The target is a TNase-like domain-containing protein from Gammaproteobacteria.

Target sequence: MLKKILTTTLLYFVFNAPIMAETFYGKVVRVSDGDTIKVLTDASCTGTYQCTDGKKEHRIRLAEIDTPESKQPWGKKAKQALLSIVGGKVVRVEQTDVDRYGRIVGHIYVDDLWVNGQLVKTGNAWVYRRYAKSTELFSYEQEAKQNGVGLWALPEAERIPPWEWRRKK

Starting minibinder: QESPARRRTRRQYRRLRRELEARGDEELVARFDQLMSNYLSMMAFRDENGIPDEDPENREDPEDFVRLN

Predicted starting complex, target first:
Amino acid sequence: MLKKILTTTLLYFVFNAPIMAETFYGKVVRVSDGDTIKVLTDASCTGTYQCTDGKKEHRIRLAEIDTPESKQPWGKKAKQALLSIVGGKVVRVEQTDVDRYGRIVGHIYVDDLWVNGQLVKTGNAWVYRRYAKSTELFSYEQEAKQNGVGLWALPEAERIPPWEWRRKK
Amino acid sequence: QESPARRRTRRQYRRLRRELEARGDEELVARFDQLMSNYLSMMAFRDENGIPDEDPENREDPEDFVRLN
Repeated sequence: MLKKILTTTLLYFVFNAPIMAETFYGKVVRVSDGDTIKVLTDASCTGTYQCTDGKKEHRIRLAEIDTPESKQPWGKKAKQALLSIVGGKVVRVEQTDVDRYGRIVGHIYVDDLWVNGQLVKTGNAWVYRRYAKSTELFSYEQEAKQNGVGLWALPEAERIPPWEWRRKK
Repeated sequence: QESPARRRTRRQYRRLRRELEARGDEELVARFDQLMSNYLSMMAFRDENGIPDEDPENREDPEDFVRLN
């Protein structure tokens, strides 16, 4: 009975496995804002606009978080926080999606530090409730709010979610 | 060849670093130096790989980092 259940379960998972997340490494060549980077990999180049000397550039959008926009209060500080963690470094990218703009959506790591989570924990990012699946992010955000760190030190009127900020434009 | 935006960033970095040293906050100086080290490493790697500079409107502003403290 147990062997038959394990065999059936294994076969079911193989045939119904979700699309595998892609994991790769790249060196950060640009921090565009607090939740967007560009990395360079050693993959063969197939597109002219993303290629530098036979290497491929990837735009990475950090999954499950949303940082203040560049002209929004704390926007430059969120960018600086990300630059301090990843600038000029090799990151591991765990891709979960590709968005409509062609950006890889993923979680990024430096030496096993989960960068997405660290930005929330230090008050440099909001949890993006529409897409968030990681329950620890909500705990990190709540702790950052309670401790008044990062953007949570701003006057209440300036703590505008980036998705609401974008609608006012 | 270094862009005008990079030259301004380096000048501002030097000026702000002197001000931070005068305040005596060694931890803030160390964080500021790490930020600028990361920026410069990234710029050097871009130059080695022929990647053009960022739009000047998106350049780093070291003063934003300092004013948090």

Every structure here is a computer model, and every effect on binding is predicted from those models rather than measured.

## Candidate 1: D64Q

Binding after D64Q is predicted to be much stronger than for the starting design. In the binder's third helix, D64 only grazes the target's K76. Glutamine is longer and uncharged, and it also brushes K79, Q80 and L83 along the same target helix. A neutral side chain may sit more comfortably near that leucine, though such light contacts hardly explain so large a gain. D64Q is carried forward as the best design so far.

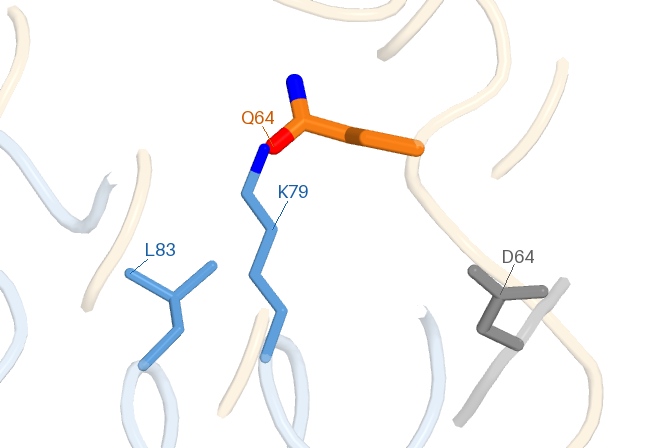
D64Q, with the old side chain in gray, the new one in orange and the target's K79 and L83 in blue. Throughout, dashed lines are the polar contacts of just the one model drawn; the text follows the consensus of the predictions, so the two can differ.

## Candidate 2: R46N

Against the best design so far, the prediction classes R46N as affinity-reducing. R46, in the binder's second helix, hydrogen-bonds to the backbone of the target's V29 while sitting close to a like charge, the target's R30. Asparagine keeps the bond and removes the charge, which sounds attractive, but the binder's N49 loses its contact with the target's L40. Arginine may help seat this stretch of helix in a way that outweighs any repulsion.

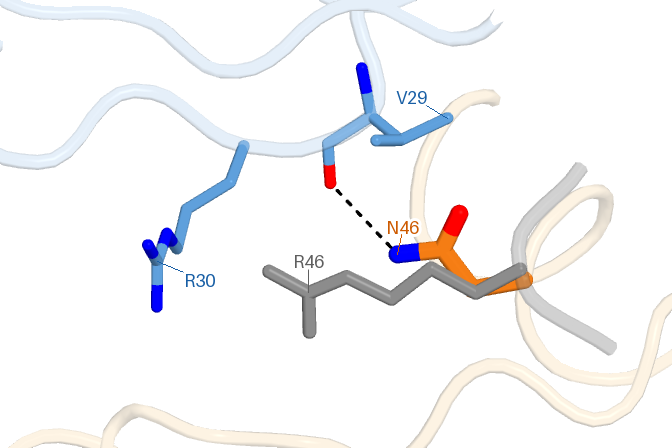
R46N beside the target's V29 and R30.

## Candidate 3: I51R

For the I51R variant, the predicted strength of binding shrinks sharply. I51 lies in the loop after the binder's second helix and rests against the target's V29. With arginine there, the binder cannot be placed reliably on the target. A long, charged side chain is probably a poor substitute in this small hydrophobic contact.

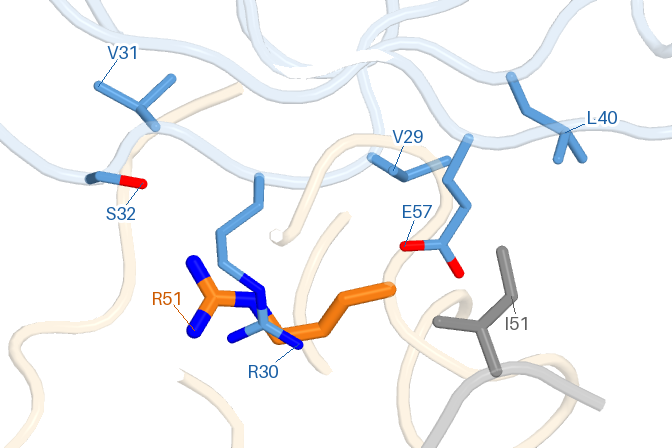
I51R overlaid on the earlier pose, near the target's V29, R30 and L40.

## Candidate 4: N49D

Taken alone, N49D is expected to make binding far less tight than in the best design so far. N49, in the binder's second helix, leans on the target's L40 and hydrogen-bonds to its K55. Aspartate has nearly the same shape, yet the modelled complex becomes uncertain. Despite the nearby lysine, a negative charge may be costly against a leucine.

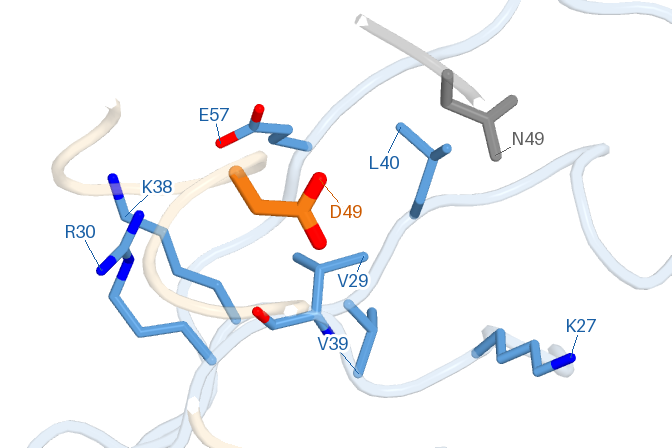
N49D placed on the earlier pose, with the target's K27, V29, K38 and L40.

## Candidate 5: R46M

Computed binding after R46M is much weaker. Methionine keeps much of arginine's length and removes the positive charge near the target's R30, but its side chain cannot donate a hydrogen bond to the backbone of the target's V29. No convincing binding arrangement emerges. Since asparagine keeps that bond and suffers less, the bond seems to matter.

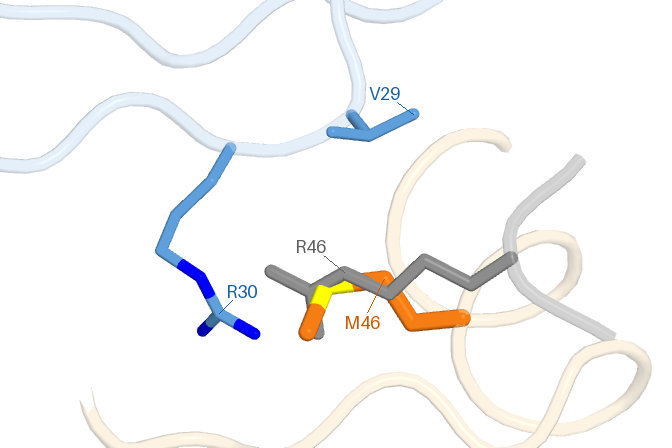
R46M superimposed on the earlier pose, beside the target's V29 and R30.

## Candidate 6: E54Y

E54Y is predicted to be a strongly affinity-reducing mutation. The binder's loop residue E54 makes only glancing contact with the target's R30, yet with tyrosine in its place the binder has no dependable position. Attraction between glutamate and arginine may count for more than that contact suggests, or the loop may have trouble accommodating a bulky ring.

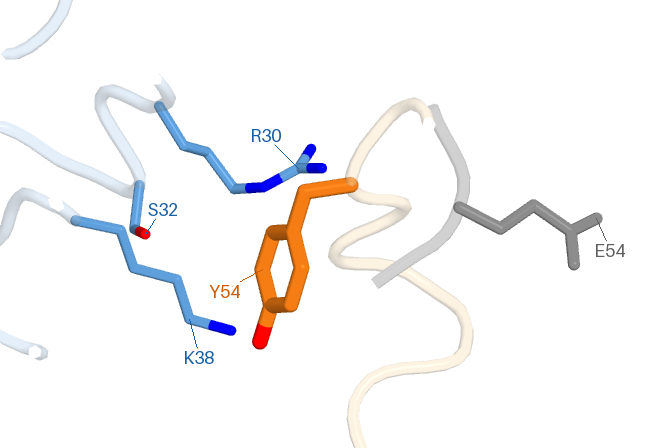
E54Y set on the earlier pose, near the target's R30, S32 and K38.

## Candidate 7: F65D

With F65D, the modelled strength of binding falls. F65, in the binder's third helix, lies against the target's L83. Aspartate makes no lasting contact with the target, and the binder shifts position. A small, charged side chain presumably cannot cover the leucine as a hydrophobic ring does.

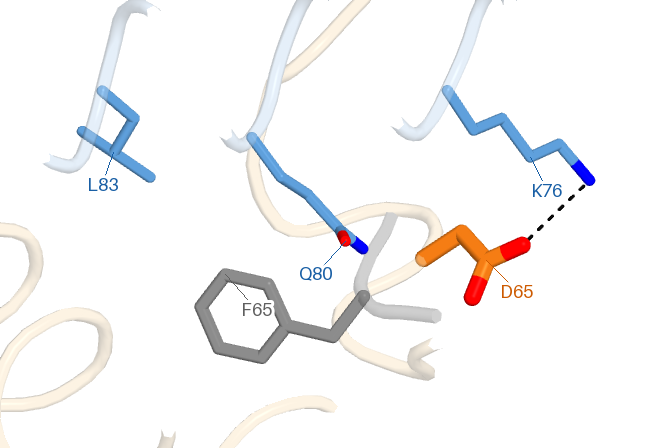
F65D with the target's K76, Q80 and L83.

## Candidate 8: E57P

By prediction, the E57P variant may well bind less tightly than the best design so far. The binder's E57 forms salt bridges from the loop to the target's K38 and R59, and proline loses both. Other contacts appear: the binder's D53 and E54 pair with the target's R30 and K38, respectively, and its L68 meets the target's K77. Apparently these do not make up for the lost charge or for proline's constraint on the loop.

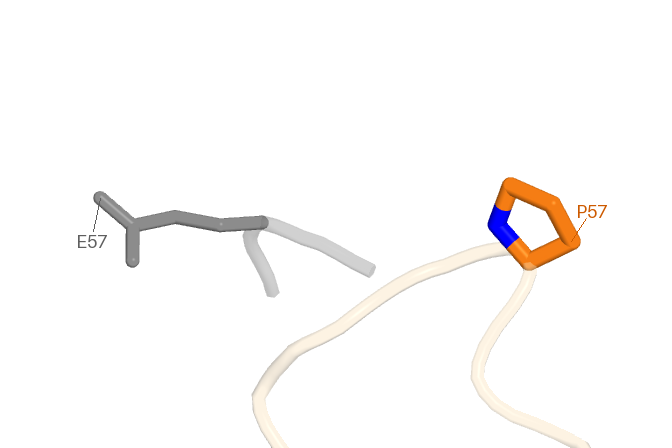
E57P, with no target residue close enough to be drawn.

## Candidate 9: V66S

Binding after V66S is weaker in the prediction. V66, in the binder's third helix, nestles against the target's K76 and K77, and its backbone hydrogen-bonds to the target's Q80. Serine merely skims K76, although the backbone of the binder's Q64 picks up a bond to Q80. Lysines have long hydrocarbon stems, and valine probably fits against them better than a small polar residue can.

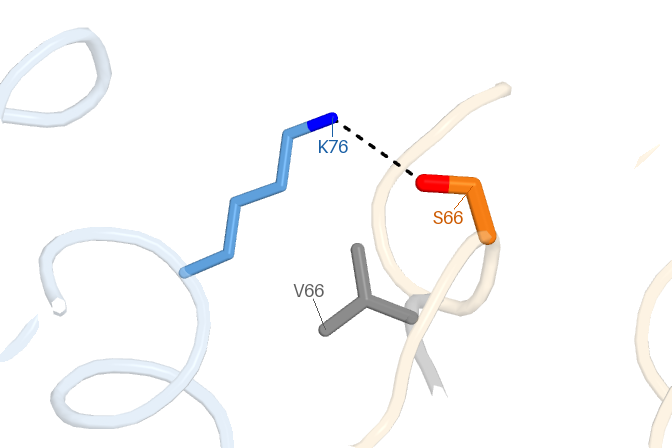
V66S next to the target's K76.

## Candidate 10: D53E

The prediction classes D53E as roughly affinity-neutral. Either acid at this position in the binder's loop only brushes the target's R30. Elsewhere, the binder's E60 gains a hydrogen bond to the target's Q80, and its L68 settles against the target's K77 with a backbone hydrogen bond. The extra contacts bring no clear advantage, so the mutation is not carried forward.

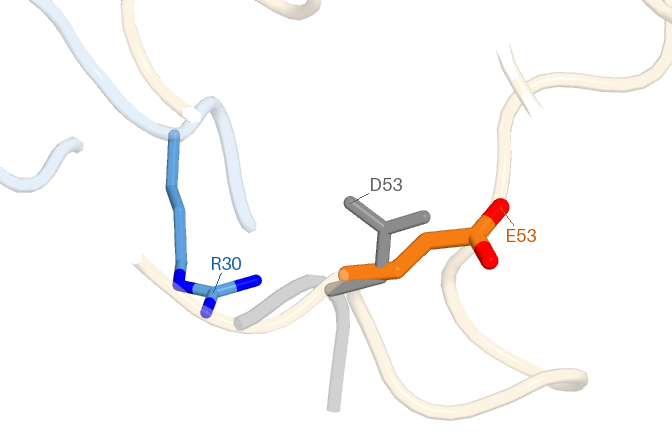
D53E beside the target's R30.

## Candidate 11: F45Q

For the F45Q variant, the computed strength of binding drops steeply. From the binder's second helix, F45 lies across K27, V29 and L40 on the target's strands. With glutamine there, the complex has no trustworthy arrangement. The likely reason is that a flexible polar side chain cannot replace a broad ring on this largely nonpolar patch.

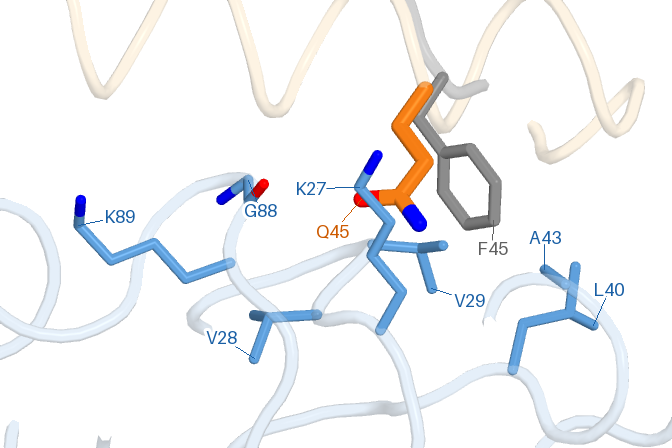
F45Q overlaid on the earlier pose, with the target's K27, V29 and L40.

## Candidate 12: S41L

On its own, S41L is expected to leave binding far weaker than in the best design so far. S41, in the binder's second helix, just reaches the target's G88. Leucine leaves the binder's placement unresolved. Glycine lets a partner approach the backbone closely, so there may be no room for a larger side chain.

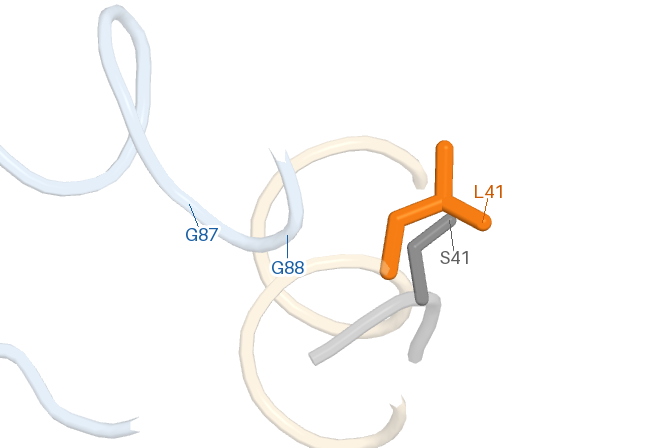
S41L placed on the earlier pose, facing the target's G87 and G88.

## Candidate 13: I51M

Predicted binding after I51M is much weaker. Methionine is hydrophobic, like the isoleucine that meets the target's V29, but the binder again lacks a well-defined position. Together with I51R, this suggests that the loop needs isoleucine's compact, branched shape as well as its nonpolar character.

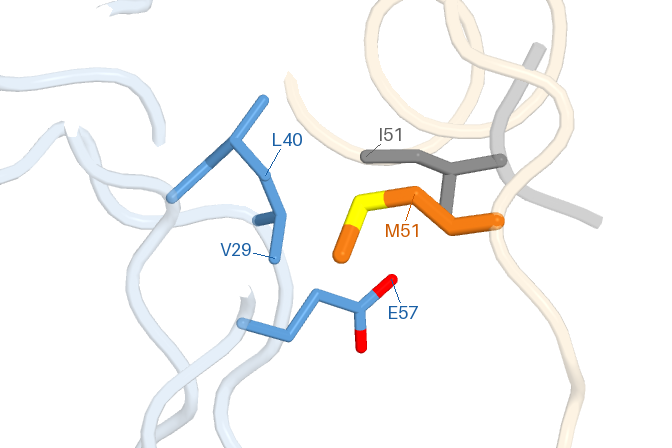
I51M set on the earlier pose, near the target's V29, L40 and E57.

## Candidate 14: F65Q

F65Q is computed to be affinity-reducing. Glutamine gives up the ring's contact with the target's L83 and finds no consistent partner. The binder shifts, bringing its P62 against the target's Y101, while its E63 forms a salt bridge with the target's R103 and touches R166. Because neutral glutamine and charged aspartate both fall short, lost hydrophobic contact is a likelier cause than charge alone.

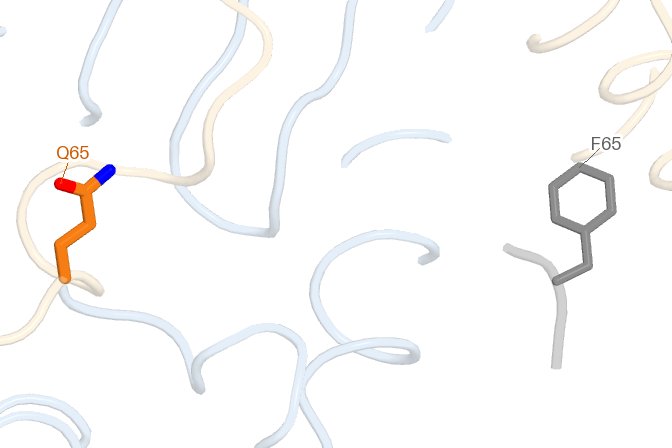
F65Q, with no target residue near enough to appear.

## Candidate 15: R46F

With R46F, the expected strength of binding shrinks greatly. Phenylalanine cannot supply arginine's hydrogen bond to the backbone of the target's V29, and no reliable complex is found. Both nonpolar replacements fare worse than asparagine, which supports the idea that this position needs a hydrogen-bond donor.

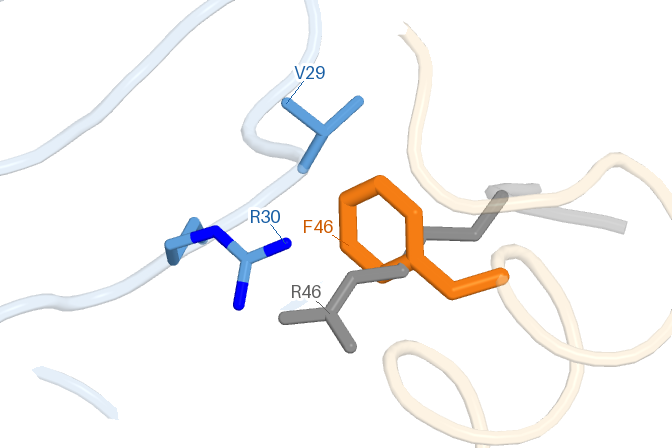
R46F overlaid on the earlier pose, next to the target's V29 and R30.

## Candidate 16: F45R

Going by the prediction, the F45R variant may well bind far less tightly than the best design so far. Without the ring that covers the target's K27, V29 and L40, it is unclear where the binder sits. Arginine is large, but like glutamine it is probably too polar for this patch, and it would also bring a positive charge close to K27.

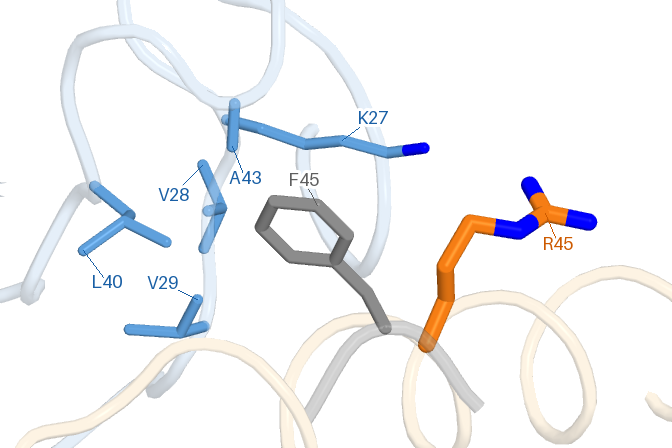
F45R superimposed on the earlier pose, with the target's K27, V29 and L40.

## Candidate 17: F65Y

Modelled binding after F65Y is weaker. Tyrosine preserves the contact with the target's L83 and adds one with its K79, so the contacts alone do not explain the loss. All three replacements for the binder's F65 are more polar than phenylalanine, and even one hydroxyl may carry a cost here.

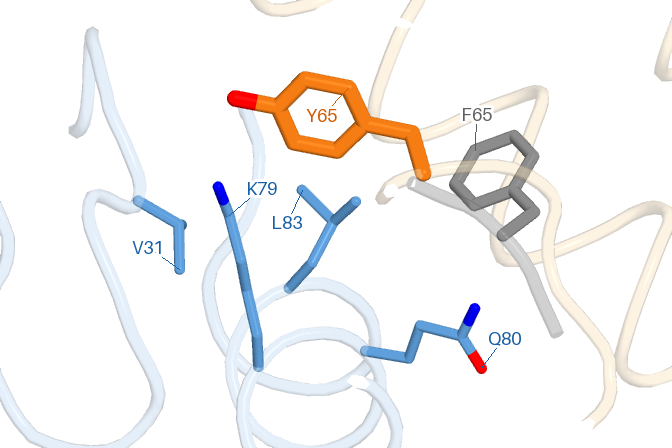
F65Y among the target's V31, K79, Q80 and L83.

## Candidate 18: N49H

The prediction classes N49H as affinity-enhancing. Asparagine's contacts with the target's L40 and K55 give way to a hydrogen bond from histidine to D53, in a loop of the target. The binder's E54 also gains a salt bridge with the target's R30, and its E60 a hydrogen bond to the target's Q80. Histidine, like asparagine and unlike aspartate, can donate a hydrogen bond, which may suit a site near an acidic residue. The contacts gained elsewhere may contribute too. N49H is carried forward.

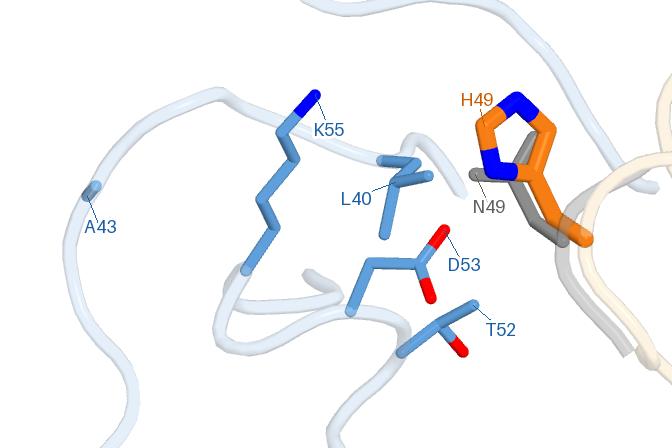
N49H with the target's L40, T52, D53 and K55.

## What this target wants from a binder

The best design overall is D64Q+N49H, which is predicted to bind far more strongly than the starting design.

Final sequence: QESPARRRTRRQYRRLRRELEARGDEELVARFDQLMSNYLSMMAFRDEHGIPDEDPENREDPEQFVRLN

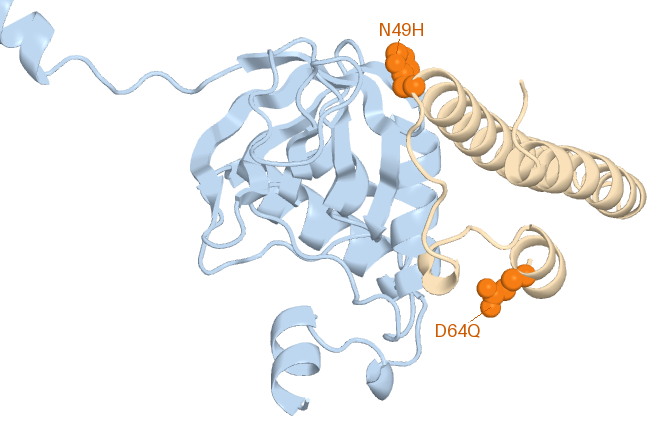
The whole final complex, with the target in pale blue, the binder in pale orange and the side chains of D64Q+N49H as orange spheres.

The predictions favor an interface built on the binder's second helix. Its M42 spans the target's V28, V29, R30, L83, G87 and G88, while its Q34, L35, N38 and Y39 gather around the target's L83 and S84, with Q34 and N38 bonding to the backbone. None of these binder positions is varied here, so their importance is inferred from the model alone. Along the same helix, the candidates favor a small residue at 41, phenylalanine at 45, arginine at 46 despite the neighboring like charge, and histidine at 49.

In the binder's loop, the predictions favor branched isoleucine at 51 and glutamates at 54 and 57, which complement the target's basic residues. Either acid serves at 53. In the third helix, they favor glutamine over aspartate at 64, the largest gain, along with nonpolar F65 and V66. The evidence for E57, F65 and V66 comes from before N49H, and they are not among the final model's main contacts.

The changes predicted to cost most are polar residues at 45, nonpolar ones at 46, extra bulk at 41, a negative charge at 49, long flexible side chains at 51 and tyrosine at 54. Even conservative-looking swaps such as I51M and F65Y lower the predicted affinity, so this target appears sensitive to the exact side chain as well as its chemical class.